# Side-chain edits in a minibinder designed against CheW

The target was the chemotaxis protein CheW from Parahaliea, possibly represented by a single domain. Its binding site combined nonpolar side chains from strands, helices and loops with several polar and charged groups.

Target sequence: MADSQSTRCLFLPGSAQEIWAVPQSCLAEIITLYNVAETPPATVSWRGVEVPLLDLDEQGETRWRDVRAGTGLVAILLGVEGRGCPYFAIALRGQGLGLQQVPVQEMEDKPGEVLPRSLAAFRWNNVTYQVPDLLALQDELGSRQAALSAEEELSAGLGA

Starting design, a 72-residue minibinder: GEVVVSKGDVIVRVSYRPENNLIESVEVEGDPEIAKALKEEILKEKYVYNSENMMMFIYLRIMRAIKKKRRQ

A model of the two together, with the target as the first chain:
């Protein structure tokens, strides 16, 4: 008898149209950044590690920066060990951050609503969520981070 | 490591190496047309990011495959 009839889903709002659903076990931490700009930074320092940060709403249609506090929220996700970056993050924008126990039989598959960064989409409780392609994103962000590090070394005059 | 997901007569079993999450095999029981499509789709992933994440993906793909066949 399988116990996989429900999962504890973390809902991560990246934009008004792109809310990720990931298992809670994929989350390392949700953190607050202080004194942030109107756009999220490309990386965040977390526990002594530079973590690449993905912005799902590059056009900035959904607010990232809390106007009153000057803060922004970031979700740090666990990566698969041995790949380009051990962690990566997304900037949280808008509404819908939550943690819910979701019976899988209540998920309505929405193949026509899958966004480019996702493997699948489903509707639950009148909201459509994306199941992100976490492996592809980890690889992409790891490559971006390596490129940023190489550029920084050249600017600082670090060399052989 | 192993992820097993079932719906009706369809049973998907993904075996993977726990040390690097590489998928070693995908076995699918059920309608041959559905089983072939699911095996091909799941093998494209190559790795299991997280077992619960893979379970969610597989379940949604089973539902899609069943619905598609019912429309035939």
């Amino acid at each position: 008898m399988a116990d996989s009839q429900s999962t504890r889903c973390l809902f991560l709002p990246g934009s008004a149209q792109e809310i990720w659903a990931v298992p809670q076990s994929c989350l390392a931490e949700i953190i607050t950044l202080y004194n942030v700009a109107e756009t999220p930074p490309a990386t965040v320092s977390w526990r002594g590690v530079e973590v690449p940060l993905l912005d799902l709403d590059e056009q900035g249609e959904t607010r990232w920066r809390d106007v009153r506090a000057g803060t922004g929220l970031v979700a740090i996700l666990l990566g698969v060990e041995g790949r380009g970056c051990p962690y990566f993050a997304i900037a949280l924008r808008g509404q819908g951050l939550g943690l819910q126990q979701v019976p899988v039989q209540e998920m309505e598959d929405k193949p026509g609503e899958v966004l480019p960064r996702s493997l699948a989409a489903f509707r639950w409780n009148n909201v459509t969520y994306q199941v992100p392609d976490l492996l592809a994103l980890q690889d992409e962000l790891g490559s971006r981070q390596a490129a940023l590090s190489a550029e920084e070394e050249l600017s600082a005059g670090l060399g052989a | 490591g192993e992820v097993v997901v079932s719906k009706g007569d369809v049973i998907v079993r993904v075996s993977y190496r726990p040390e690097n999450n590489l998928i070693e095999s995908v076995e699918v029981e059920g309608d041959p047309e559905i089983a072939k499509a699911l095996k091909e789709e799941i093998l494209k992933e190559k790795y299991v990011y997280n077992s619960e994440n893979m379970m969610m993906f597989i379940y949604l793909r089973i539902m899609r495959a069943i619905k598609k066949k019912r429309r035939q």

Initially, the binder's second helix lay against target Pro23, Leu119 and Phe122, while the preceding loop placed binder Tyr49 among target Cys26, Val80, Leu134 and Leu135. All structures and binding changes were computed from predicted interfaces, and none was measured.

(1) Engineered into the starting design, Tyr47→Gln tightened predicted binding. In the binder's loop, the tyrosine had rested against target Arg83 and Leu135. Glutamine kept the Leu135 contact and formed a hydrogen bond to Arg83, suggesting that a flexible amide suited the arginine better than an aromatic ring did. The edit was carried forward.

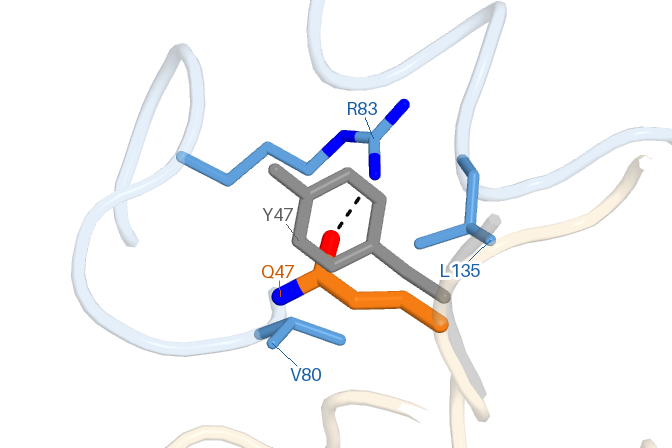
Tyr47→Gln, with the old side chain in gray, the new one in orange, and target Val80, Arg83 and Leu135 in blue. These views use one predicted model apiece and draw its polar contacts as dashes; the text follows the consensus of the predictions, so the two can differ.

(2) The binder was changed by Met63→Val, and predicted binding improved. On the second helix, methionine had lain against target Asp109, which valine only grazed. Elsewhere, hydrogen bonds appeared between the binder's Ser6 backbone and target Gln5, and between binder Glu52 and target Thr7. Withdrawing a long nonpolar side chain from a carboxylate may have let the helix settle more favorably. The edit was kept.

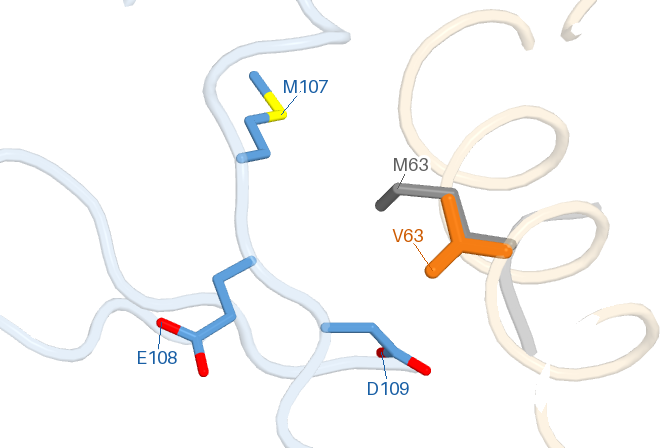
Met63→Val beside target Met107, Glu108 and Asp109.

(3) Of the best design so far and the Gln47→Asp + Tyr49→Ile + Met56→Tyr variant, the former was predicted to bind far better. The variant could not be placed reliably on the target. It replaced the amide bonded to target Arg83, the loop tyrosine bonded to the backbone of target Leu78, and a helix methionine nestled among target Cys9, Pro23, Met107 and Phe122. Any of these edits could have been responsible, and none was kept.

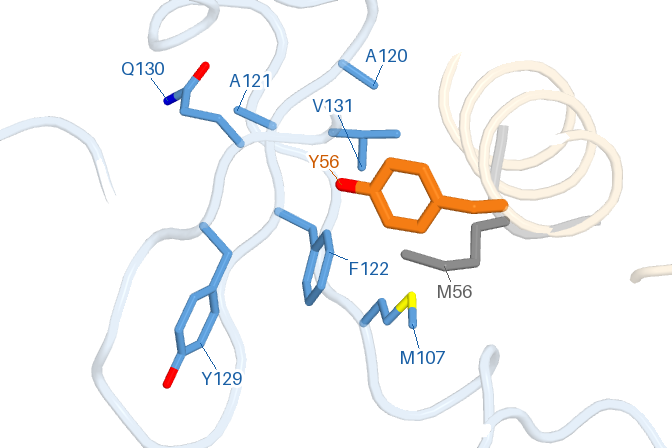
Met56→Tyr near target Met107, Phe122 and Val131, with the variant laid onto the earlier design's pose.

(4) Introduced into the best design so far, Glu52→Met greatly loosened predicted binding and was discarded. Near the start of the second helix, glutamate had hydrogen-bonded to target Thr7 and Ser25 while touching Pro23. A long nonpolar side chain may have been a poor neighbor for those hydroxyl groups, although the variant's placement was too uncertain to show its contacts.

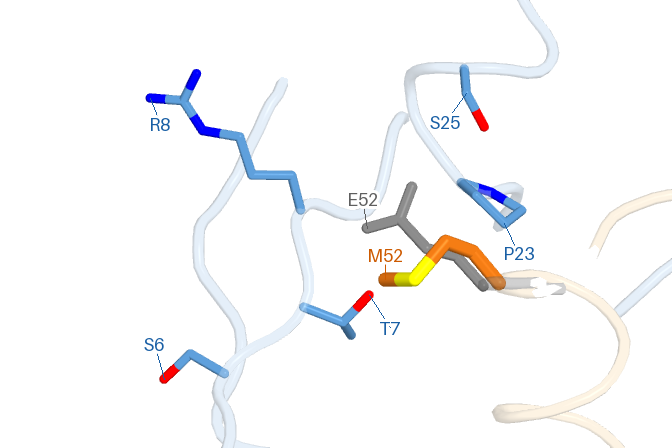
Glu52→Met with target Thr7, Arg8, Pro23 and Ser25.

(5) The binder received Val5→Ala + Asn53→Leu + Arg70→Ala, and a large predicted enhancement followed. On the second helix, Asn53 had touched only target Pro23, whereas leucine also reached Val22, Val131 and Leu134. Binder position 5, on the first strand, merely brushed target Gln5 before and after, and position 70 had no lasting target contact. Leucine's fit in a hydrophobic patch was a plausible explanation, but its contribution was not isolated. All three edits were carried forward.

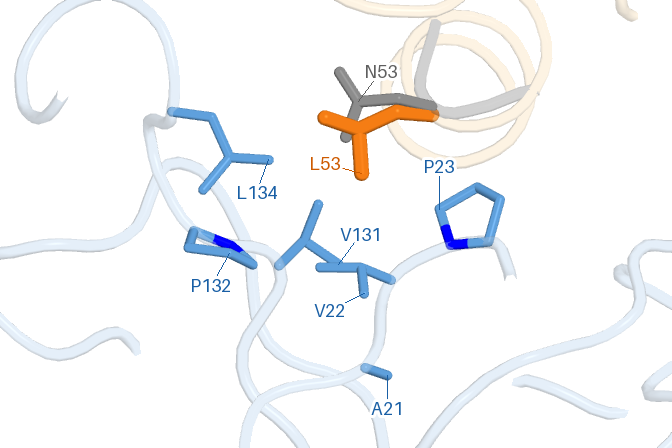
Asn53→Leu among target Val22, Pro23, Val131 and Leu134.

(6) Between the best design so far and the Glu45→Leu + Tyr59→Lys + Ala70→Lys variant, the prediction strongly favored the former. Leu45, on the binder's first helix, removed a negative charge near target Asp133 and touched target Leu119. On the second helix, Lys59 retained the tyrosine's contact with target Val104 but lost Gln105, while position 70 still made no steady contact. Losing the ring may have outweighed any relief of charge repulsion, although the edits' effects could not be separated. The variant was dropped.

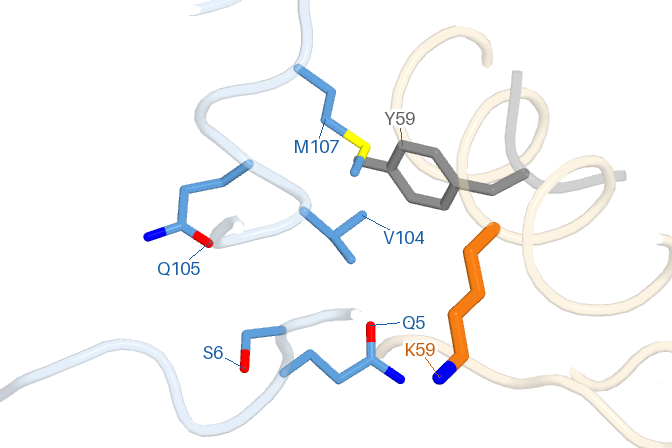
Tyr59→Lys near target Val104, Gln105 and Met107.

(7) Built into the best design so far, Glu52→Leu sharply weakened modelled binding and was not kept. Leucine still touched target Pro23 but could not hydrogen-bond to Thr7 or Ser25. As with methionine, the likely difficulty was nonpolar bulk beside the target's hydroxyl groups, which would hinder their access to water without supplying a partner.

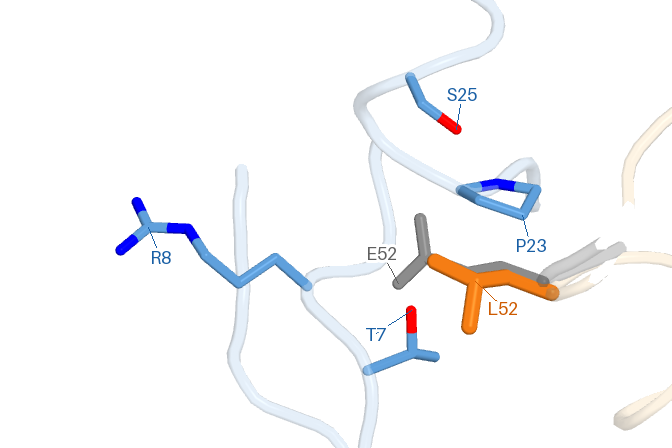
Glu52→Leu beside target Thr7, Arg8, Pro23 and Ser25.

(8) The binder was changed by Glu52→Ser, with no net effect on predicted binding. Like leucine, serine kept the contact with target Pro23 and lost the hydrogen bonds to Thr7 and Ser25. Those bonds therefore appeared dispensable, and their loss alone could not explain the methionine and leucine results. A small polar side chain seemed to be tolerated where larger nonpolar ones were not. Glu52 was retained.

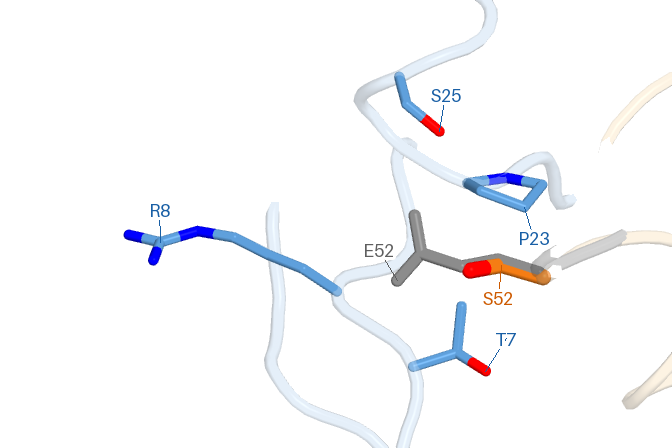
Glu52→Ser with target Thr7, Arg8, Pro23 and Ser25.

(9) Of the best design so far and the Asn50→Asp variant, neither was clearly the better predicted binder. The similarly shaped aspartate preserved this loop position's hydrogen bond to target Ser25 and its contact with Cys26, which probably explained the tolerance. Binder Glu52 lost its own bond to target Ser25 without evident cost. Asn50 stayed.

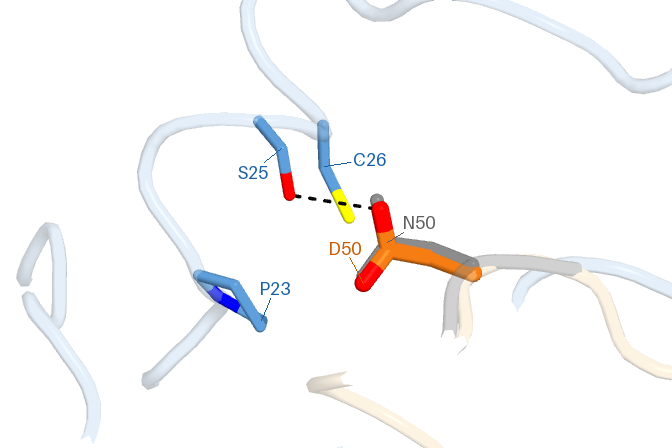
Asn50→Asp next to target Pro23, Ser25 and Cys26.

(10) Engineered into the best design so far, Leu53→His left predicted binding about the same. Histidine kept contact with target Pro23 and Leu134, gave up Val22 and Val131, and formed a hydrogen bond to the Pro132 backbone. That bond may have offset the lost hydrophobic packing, giving another way to occupy the patch. Leu53 was retained.

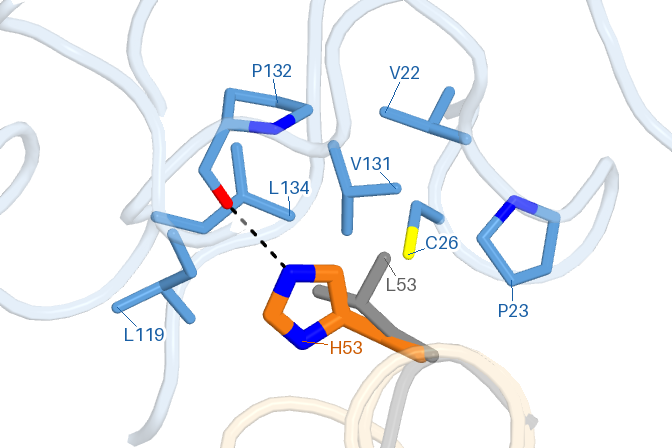
Leu53→His among target Val22, Pro23, Val131, Pro132 and Leu134.

(11) The binder was altered by Ser6→His + Gln47→Asp + Leu60→Val, and a large predicted impairment followed. No dependable bound arrangement emerged. Previously, the Ser6 backbone had bonded to target Gln5, Gln47 had engaged target Arg83 and Leu135, and Leu60 had rested on target Asp109 and Phe122. Asp47 had also appeared in variant 3, but with other edits there too, so its own effect remained unknown. The edits were discarded.

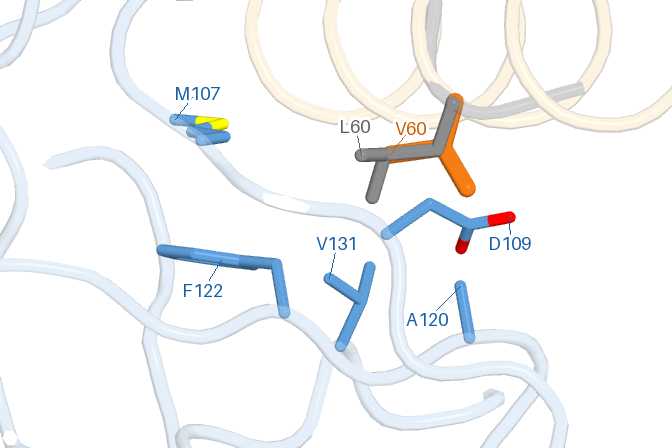
Leu60→Val near target Asp109, Ala120 and Phe122, with the variant superimposed on the earlier design's pose.

(12) Of the best design so far and the variant carrying only Leu60→Val, the former was by far the better predicted binder. Again, no trustworthy complex was obtained. Valine is shorter than leucine and less favorable in a helix, so it may have fallen short of target Phe122 or unsettled the binder's second helix. This edit sufficed for a large loss like that of variant 11, without showing that the other edits there were harmless. Leu60 stayed.

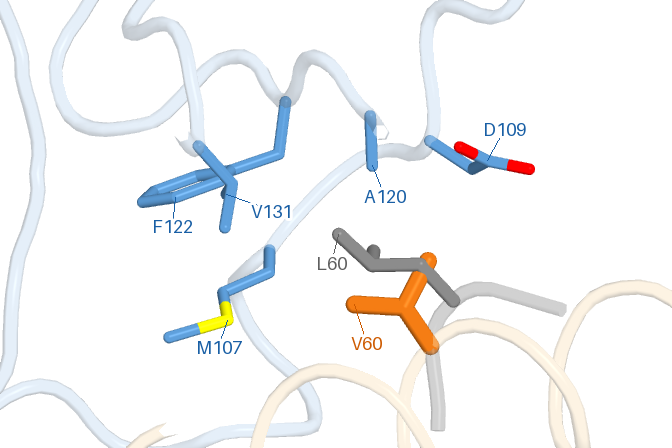
Leu60→Val with target Met107, Asp109, Phe122 and Val131.

(13) Introduced together into the best design so far, Ser6→Arg + Glu52→Ser + Leu53→Gly greatly loosened predicted binding and were dropped. The variant's position on the target was unresolved. Ser52 had been tolerated alone, which pointed toward the other edits or the combination. Glycine removed the side chain that had covered target Val22, Pro23, Val131 and Leu134, and it tends to destabilize helices, but a cost from binder Arg6 could not be excluded.

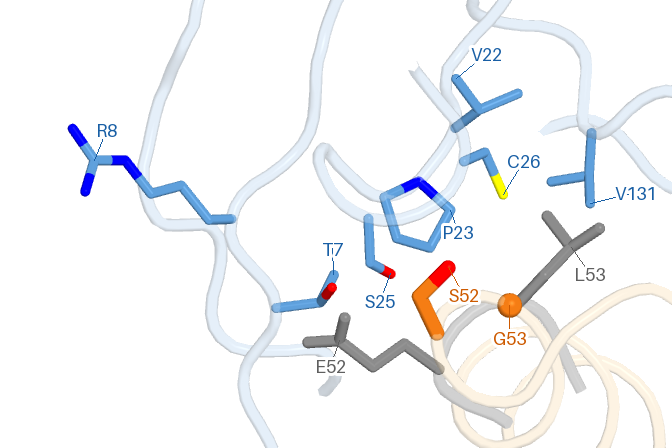
Glu52→Ser + Leu53→Gly near target Thr7, Val22, Pro23, Ser25 and Val131, with the variant laid onto the earlier design's pose.

(14) The binder was changed by Ser6→Glu, with essentially no effect on computed binding. This first-strand residue hydrogen-bonded to target Gln5 through its backbone both before and after the edit. A main-chain interaction can survive a change of side chain, which probably explained why the added length and charge mattered little. Ser6 was retained.

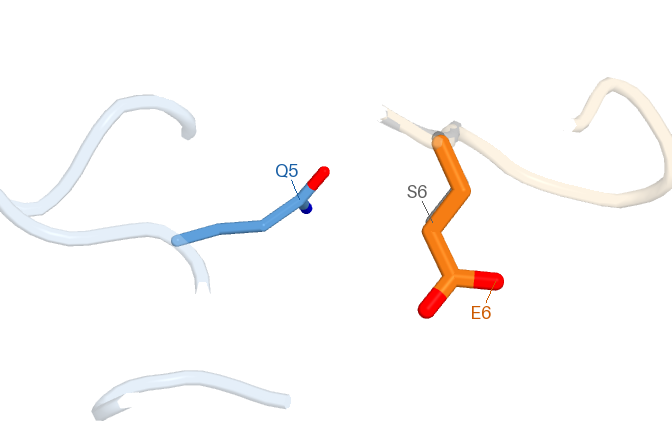
Ser6→Glu beside target Gln5.

(15) Between the best design so far and the Leu60→Trp variant, the former was expected to bind far better. Tryptophan kept contact with target Asp109 and Phe122 and added Met107 and Ala120. Elsewhere, the binder picked up contacts with target Met1, but binder Gln47, Tyr49 and Glu52 lost their interactions with target Leu135, Gln138 and Thr7, respectively. The large ring may have shifted the binder, although the contacts alone did not explain the size of the loss. The edit was rejected.

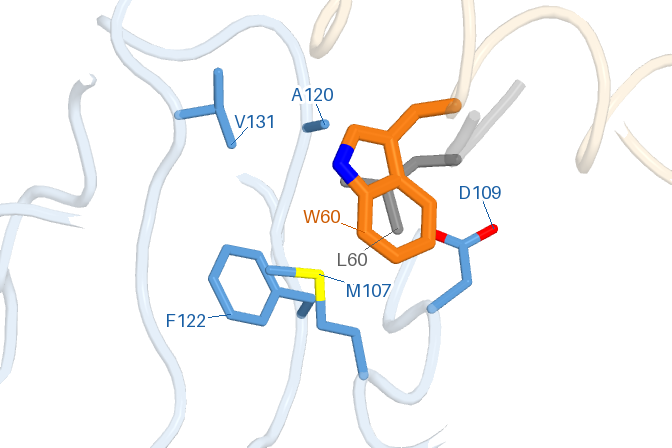
Leu60→Trp among target Met107, Asp109, Ala120 and Phe122.

(16) Built into the best design so far, Tyr59→Val greatly weakened predicted binding and was not kept. Valine touched target Val104 but no longer reached Gln105, as had happened with lysine in variant 6. Binder Tyr49 also lost target Gln138, and binder Leu53 lost target Val22. This single edit suggested that the reach and broad face of tyrosine helped to seat the second helix.

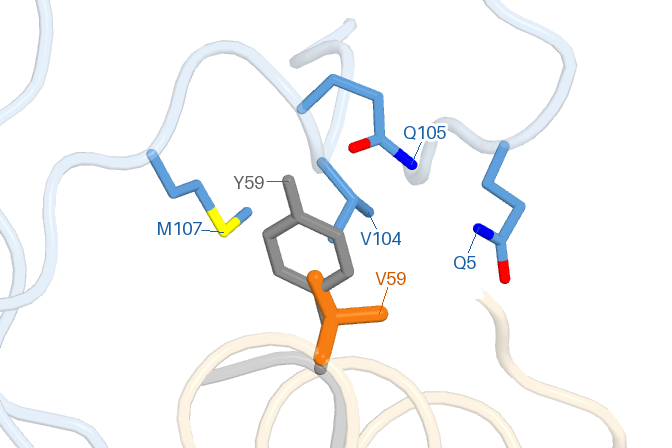
Tyr59→Val near target Val104, Gln105 and Met107.

The best design overall was variant 5, which carried Val5→Ala + Tyr47→Gln + Asn53→Leu + Met63→Val + Arg70→Ala and was predicted to bind far better than the starting design. Its interface was modelled with confidence.

Final sequence: GEVVASKGDVIVRVSYRPENNLIESVEVEGDPEIAKALKEEILKEKQVYNSELMMMFIYLRIVRAIKKKARQ

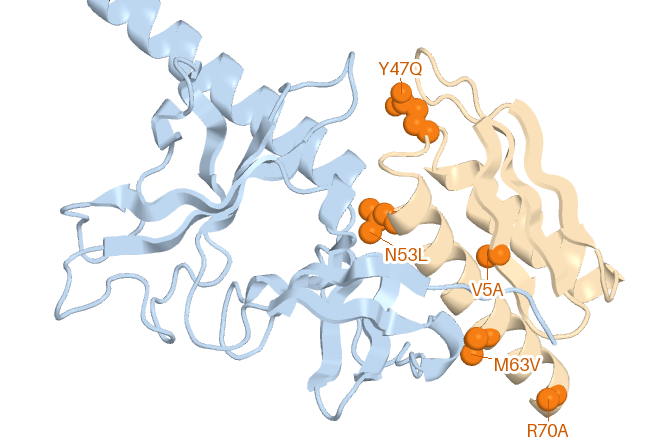
The whole final complex, with the target in pale blue, the binder in pale orange, and side chains that differ from the start as orange spheres.

Against this target, the predictions favored a largely hydrophobic helix face with closely matched side-chain sizes. Binder position 53 accepted leucine or histidine against target Pro23 and Leu134. Position 60 preferred leucine against target Phe122, and position 59 preferred tyrosine across target Val104 and Gln105. Binder Tyr49 and Met56 made extensive contacts but were never edited alone. Binder Phe57 and Arg61 at target Leu119, and the salt bridge from binder Arg64 to target Asp109, went untested.

Around this core, the predictions favored glutamine over tyrosine at binder position 47, facing target Arg83, and valine over methionine at 63. Near target Ser25, they accepted polar side chains: asparagine or aspartate at binder position 50, and glutamate or serine at 52. They argued most clearly against bulky nonpolar residues at 52, shortening Tyr59 to valine, and replacing Leu60 with either the smaller valine or the larger tryptophan.